Nanobody mutations against a helical site on a bacterial seryl-tRNA synthetase domain

A lone histidine sits among aliphatic side chains at one end of this site, while glutamates line much of the rest. The target is a bacterial seryl-tRNA synthetase domain-containing protein, possibly just one domain of it, and the binder is a nanobody. All structures and outcomes here are computed, and none is measured.

Target sequence: MLDIKFLRENPDVVKQNIKNKFQDRKLPLVDEVIELDKENREIKQEVQALRADRNKLSKQIGALMGQGKKEEAEEVKNRLQHLLIVLKN

Starting nanobody: QVQLVESGGGLVQAGGSLRLSCAASGFTVNDYRMRWYRQAPGKEREWVAAIEKGEDIPYYADSVKGRFTISRDNAKNTVYLQMNSLKPEDTAVYYCNVRIRDYGGPDKRYWGQGTQVTVSA

Predicted structure:
């Protein structure tokens, strides 16, 4: 089984091993896997940032309610509701 | 045919401002989540900002919050990135991005050619 971390860090080694086994027809698949991994990591950056925003907003709501700032807490709740819809879609 | 064309990059001193544009054709920008990415020399491309479809709800990477603003002009079918308080670390090629499913096909990510932003100290 090809380890994606090994491929990511050592693409030339993996490609040379394929060539050494006379399996050159598989070289385009290696490039495709590398591109898919890159795409997945790019998407993951956005998802992780949105999840961090969710956590921050939830903490802000708790803090504002604890301070009796209900109007401000409601504004943050509305933002959180929009963010939760984005994360589920 | 889906096409994205970025413009508005340039050389600017730290603390300065630039507005990037992403002119779109082949689809309606209001129907899709539009994104900005950037790629600095020797680094992998990183997500910067997004604007949700249908509503002008923006999201930002932590590194640009409070400094960058993403917006959309539906009449011009264009997405903008207003970049304020620029830092040398913002130096990169900036790319506009959309993800669209063609009929009968898989989801596909489309990119523009990019626009260079260089921030001098």
């Amino acid at each position: 089984m090809l380890d994606i971390k090994f491929l990511r860090e050592n693409p030339d080694v993996v490609k040379q091993n394929i060539k050494n086994k006379f399996q050159d027809r598989k070289l385009p698949l290696v490039d495709e896997v590398i591109e898919l991994d890159k795409e997945n990591r790019e998407i993951k950056q956005e998802v992780q940032a949105l999840r961090a925003d969710r956590n921050k907003l939830s903490k802000q709501i708790g803090a504002l309610m604890g301070q009796g700032k209900k109007e401000e807490a409601e504004e943050v709740k509305n933002r959180l509701q929009h963010l939760l819809i984005v994360l589920k879609n | 045919q889906v096409q994205l064309v970025e413009s508005g990059g340039g050389l600017v001193q730290a603390g300065g401002s630039l507005r990037l544009s992403c002119a779109a054709s082949g689809f309606t920008v209001n129907d899709y989540r539009m994104r900005w990415y950037r790629q600095a020399p020797g680094k992998e491309r990183e997500w910067v900002a997004a604007i949700e479809k249908g509503e002008d709800i923006p999201y930002y990477a932590d590194s640009v919050k409070g400094r960058f603003t993403i917006s959309r002009d539906n009449a011009k079918n264009t997405v903008y990135l207003q970049m304020n308080s620029l830092k040398p670390e913002d130096t990169a090629v900036y790319y506009c991005n959309v993800r669209i499913r063609d009929y009968g096909g898989p989801d596909k990510r489309y990119w523009g050619q990019g626009t260079q932003v260089t921030v001098s100290a």

Numbering is sequential along each chain, with no antibody scheme. Mutations are always in the binder, and each mutant is compared with the parent, the best design up to that point.

Mutant 1. N30S with E52D is predicted to bind better than the parent. In CDR2, E52 lies against target V86, whereas the shorter D52 rests on target H82 and hydrogen-bonds to it. Position 30 in CDR1 makes no lasting contact either way, so the new bond is the more plausible cause, though neither mutation is tested alone. Both carry forward.

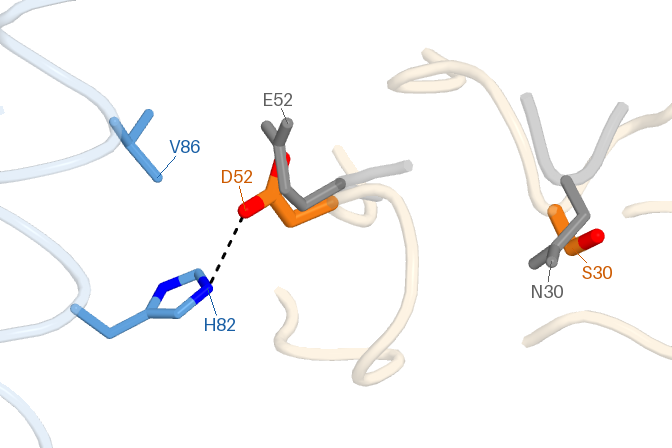
E52D and N30S with target H82 and V86, with old side chains in gray, new ones in orange and target residues in blue. Only one of the repeated predictions is pictured each time, with dashes for its possible hydrogen bonds; the text goes by what most predictions agree on, which may be fewer bonds.

Mutant 2. With P58L and R109G, predicted binding deteriorates sharply. In the parent, the backbone of CDR2 residue P58 hydrogen-bonds to target R79, and R109 in CDR3 pairs with target E42 and lies against I43. The mutant has no reliable pose. Losing a positive charge beside an acidic helix, or a proline that stiffens the backbone, could be responsible. The parent stays.

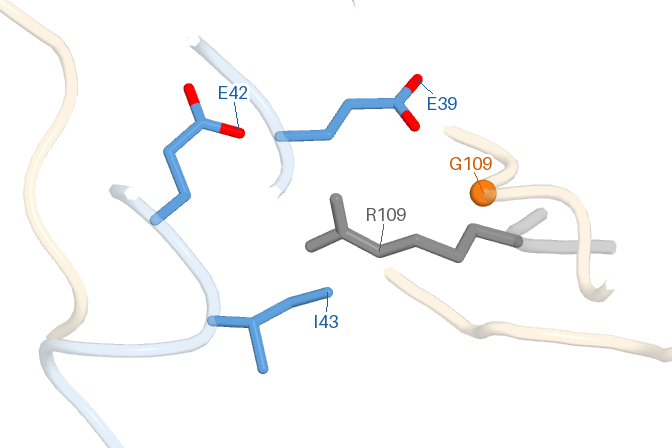
R109G with target E39, E42 and I43.

Mutant 3. With T28P and D52Y, the modelled grip on the target loosens. Position 28 in CDR1 stays clear of the interface. Y52 gives up the bond to target H82, instead hydrogen-bonding to E46 and touching L50 and V86. Binder Y59 gains contacts with target A49 and D53, but binder I57 leaves H82, and the backbone bonds of W47 and P58 are lost. Neither mutation is kept.

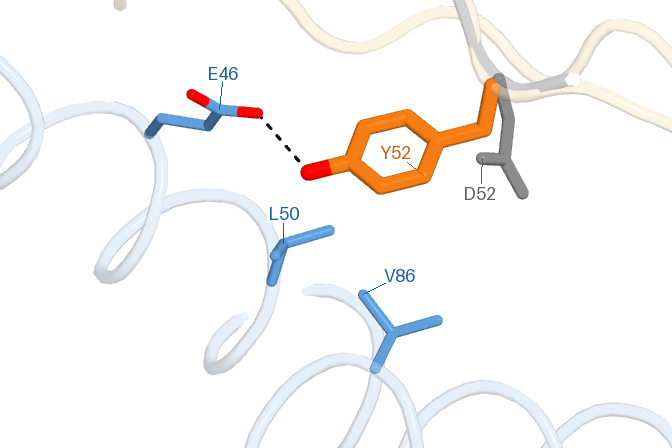
D52Y with target E46, L50 and V86, with the old binder laid onto the new pose.

Mutant 4. D52Y with D102S produces weaker predicted binding. Position 102 in CDR3 has no stable contact before or after. Y52 again trades target H82 for E46, L50 and V86, and the pose shifts, with binder I57 again leaving H82. Two similar losses with different partners suggest that tyrosine is too bulky here to preserve the surrounding contacts. The parent is unchanged.

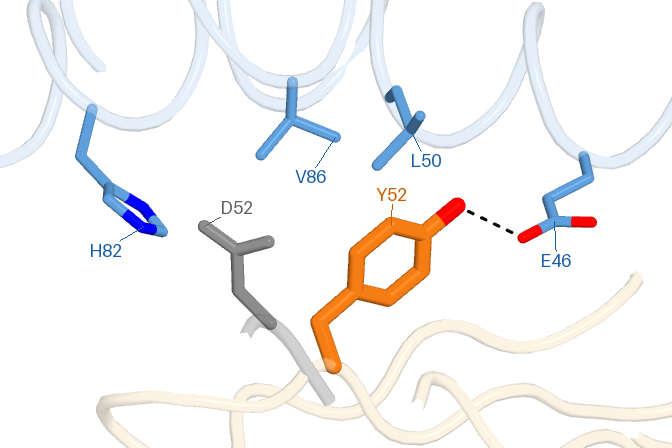
D52Y with target E46, L50, H82 and V86.

Mutant 5. R35T with Y59H is predicted to reduce affinity greatly. In the parent, CDR1 residue R35 forms a salt bridge with target E46, while Y59 in CDR2 covers target L50, H82, L83 and V86 and hydrogen-bonds to H82. No dependable pose emerges for the mutant. Threonine cannot supply the charge and histidine offers less nonpolar surface, so either could contribute. Both are dropped.

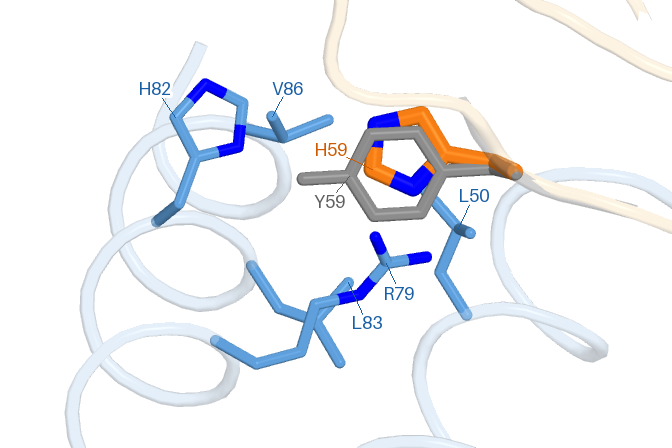
Y59H with target L50, R79, H82, L83 and V86, with the mutant laid onto the parent's pose.

Mutant 6. G54N with E55Y improves predicted binding. In CDR2, G54 has no lasting contact and E55 only grazes target H82. Now N54 meets target I85, and Y55 lies against both H82 and I85, a surface that plausibly suits an aromatic ring better than a carboxylate. The pose also shifts: binder R33 bonds to the backbone of target V86, and framework E44 and R45 reach target K38 and E35, respectively. Some packing is lost, including binder D52 on H82. This mutant becomes the parent.

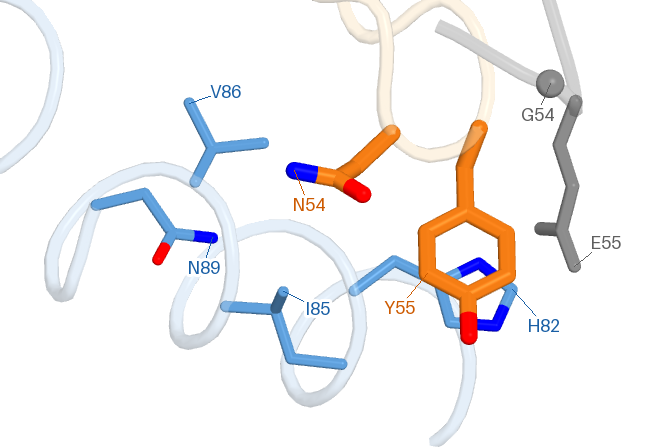
E55Y and G54N with target H82, I85, V86 and N89.

Mutant 7. N54P with Y59D is expected to bind far worse than the parent. There, N54 touches target I85, and Y59 now hydrogen-bonds to target E46 and rests on E46 and L50. The mutant cannot be placed with confidence. Aspartate may put a negative charge near E46 and D53 of the target, and proline may distort the loop. Neither is kept.

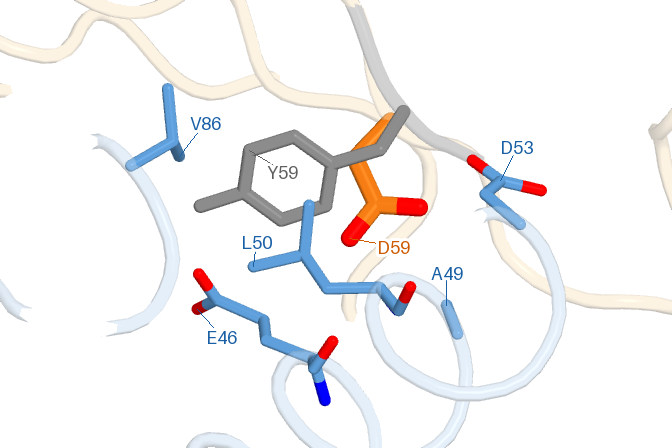
Y59D with target E46, A49, L50, D53 and V86, with the mutant laid onto the parent's pose.

Mutant 8. With R33K and I57V, predicted binding improves. In CDR1, K33 loses the arginine's bond to the backbone of target V86 and only brushes E46 and V86. In CDR2, V57 touches target H82 and V86 just as isoleucine does. The contacts do not explain the gain. Both mutations carry forward.

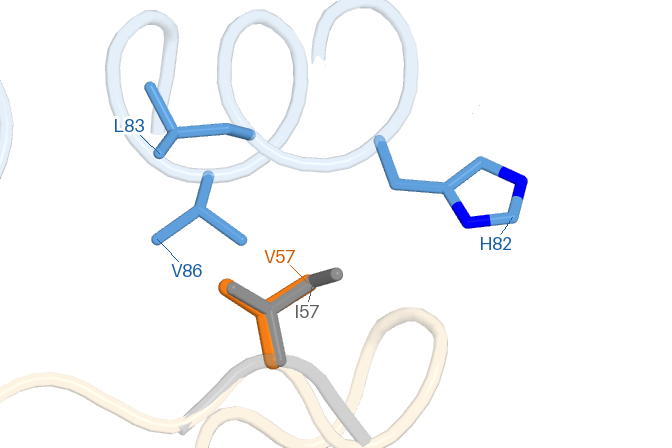
I57V with target H82, L83 and V86.

Mutant 9. With N54H and Y55Q, the modelled grip loosens considerably. H54 keeps the contact with target I85, but Q55 touches only H82, where tyrosine spans H82 and I85. Binder R45 also comes away from target K38. Losing the ring's cover of I85 is a reasonable explanation, although H54 may share the cost. The parent stays.

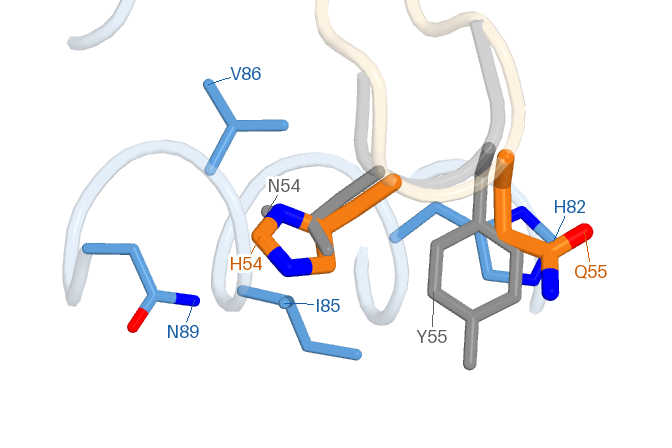
N54H and Y55Q with target H82, I85, V86 and N89.

Mutant 10. I100L with Y103E leaves predicted binding essentially unaltered. Neither CDR3 position holds a contact with the target before or after, which probably explains why even an added negative charge is tolerated. The parent is retained.

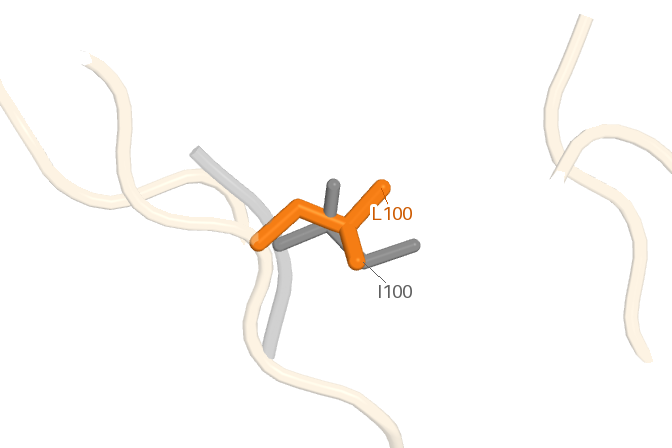
I100L, with no target residue close enough to be drawn.

Mutant 11. Y55Q with R99W is predicted to reduce affinity greatly. Q55 again keeps target H82 and loses I85. In CDR3, R99 forms a salt bridge with target E39, which W99 exchanges for contact with I43. The mutant thus gives up something at both ends of the site, and the two costs cannot be separated. Both are dropped.

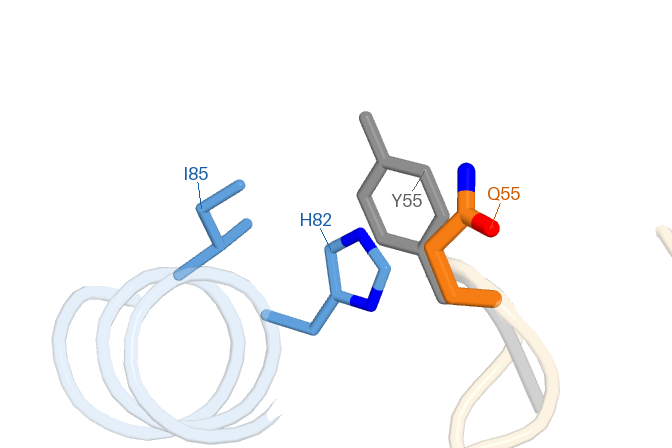
Y55Q with target H82 and I85.

Mutant 12. K33R with N54I weakens predicted binding. The restored R33 only skims target E46 and V86, like the lysine, without regaining its earlier backbone bond. I54 touches target I85 as asparagine does. The contacts leave the loss unexplained, and the parent stays.

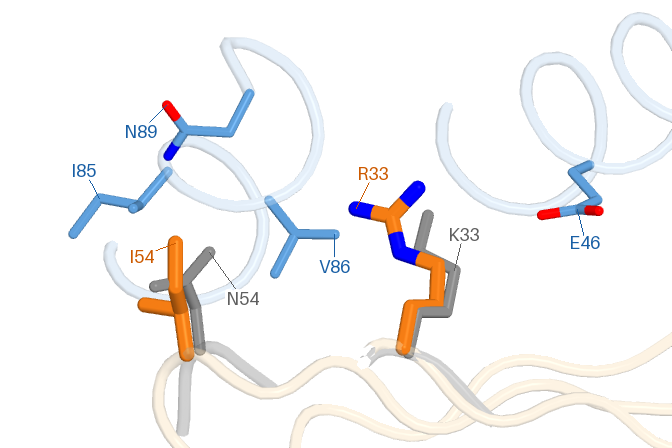
N54I and K33R with target E46, I85, V86 and N89.

Mutant 13. K33P with N54Y is predicted to bind much worse than the parent. K33 is marginal to target E46 and V86, and N54 touches I85, yet replacing them leaves no trustworthy pose. Proline might disturb the backbone of CDR1, or tyrosine might crowd the loop near I85. Neither carries forward.

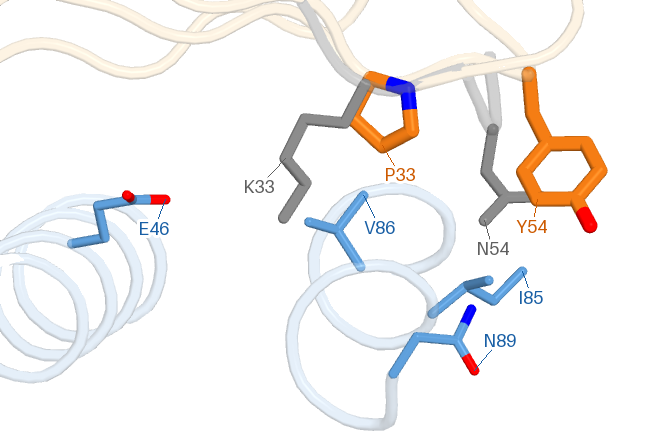
N54Y and K33P with target E46, I85, V86 and N89, with the mutant laid onto the parent's pose.

Mutant 14. With R35H and Y55Q, predicted binding deteriorates steeply. H35 holds target E46 by a hydrogen bond in place of the salt bridge, and Q55 loses I85 and scarcely reaches H82. The pose shifts: binder K33 pairs with E46, but framework E44 and R45 lose their contacts with target K38 and E35. Y55Q has now accompanied large losses with three different partners, which points to the tyrosine's importance without isolating it. The parent stays.

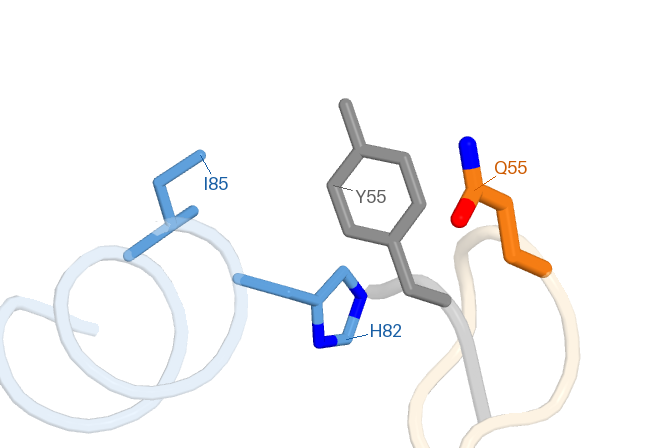
Y55Q with target H82 and I85.

Mutant 15. With Y59V and R109K, the modelled grip neither tightens nor loosens appreciably. V59 lacks the hydrogen bond to target E46 but lies against E46, A49 and L50. K109 preserves the salt bridge that R109 now makes with target E39. Binder K33 gains a salt bridge with E46, while R35 loses its packing there. Nonpolar contact at 59 and positive charge at 109 appear sufficient in this pairing. The parent is retained.

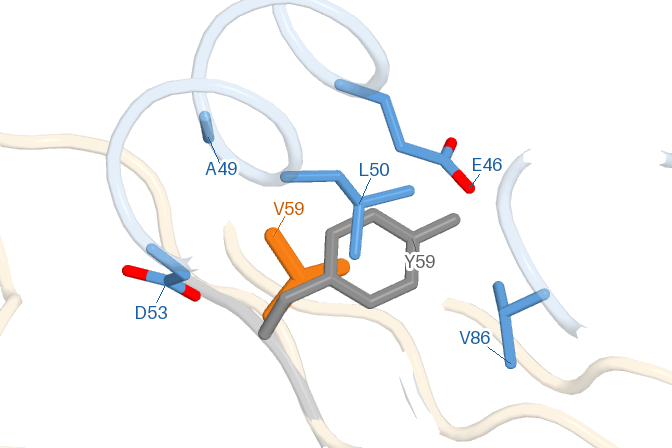
Y59V with target E46, A49, L50, D53 and V86.

Mutant 16. R35S with Y55R produces far weaker predicted binding. The parent's R35 pairs with target E46 and its Y55 covers H82 and I85, whereas the mutant has no credible pose. Serine cannot form the salt bridge, and arginine probably suits the surface around I85 less well than a ring. Neither is kept.

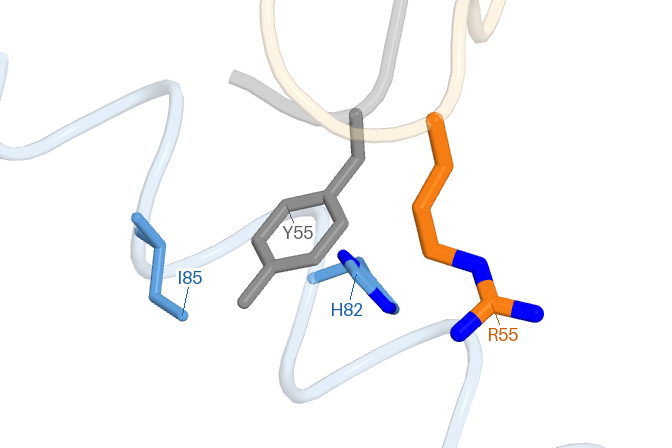
Y55R with target H82 and I85.

The best design is mutant 8, which carries N30S, R33K, E52D, G54N, E55Y and I57V. It is predicted to bind far better than the start, with moderate confidence in the modelled interface.

Final nanobody: QVQLVESGGGLVQAGGSLRLSCAASGFTVSDYKMRWYRQAPGKEREWVAAIDKNYDVPYYADSVKGRFTISRDNAKNTVYLQMNSLKPEDTAVYYCNVRIRDYGGPDKRYWGQGTQVTVSA

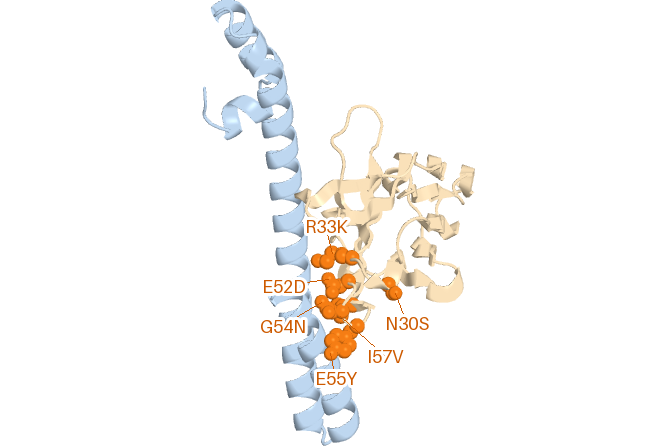
The final complex, with the target in pale blue, the binder in pale orange and side chains that differ from the start as orange spheres.

The predictions favor a binder that presents positive charge to the target's glutamates. Binder R35 pairs with E46, R45 with E35 and E42, and R99 and R109 with E39, where lysine at 109 also seems acceptable. The framework contributes further contacts, none probed by mutation: Y37 on target E42, W47 across Q45, E46 and A49, and salt bridges from E44 to R41 and from K65 to D53.

Around target H82, I85 and V86, the predictions favor an aromatic ring at binder position 55 and compact neighbors, namely D52, N54 and V57. Position 59 appears to need nonpolar surface against target L50, from tyrosine or valine.

They disfavor tyrosine at 52, glutamine or arginine at 55, histidine or aspartate at 59, and loss of the positive charge at 35, 99 or 109. No mutant with proline at 33 or a replacement for N54 matches its parent either. Every mutation is tested in a pair, so these preferences are inferences, best supported where they recur at 35, 52 and 55.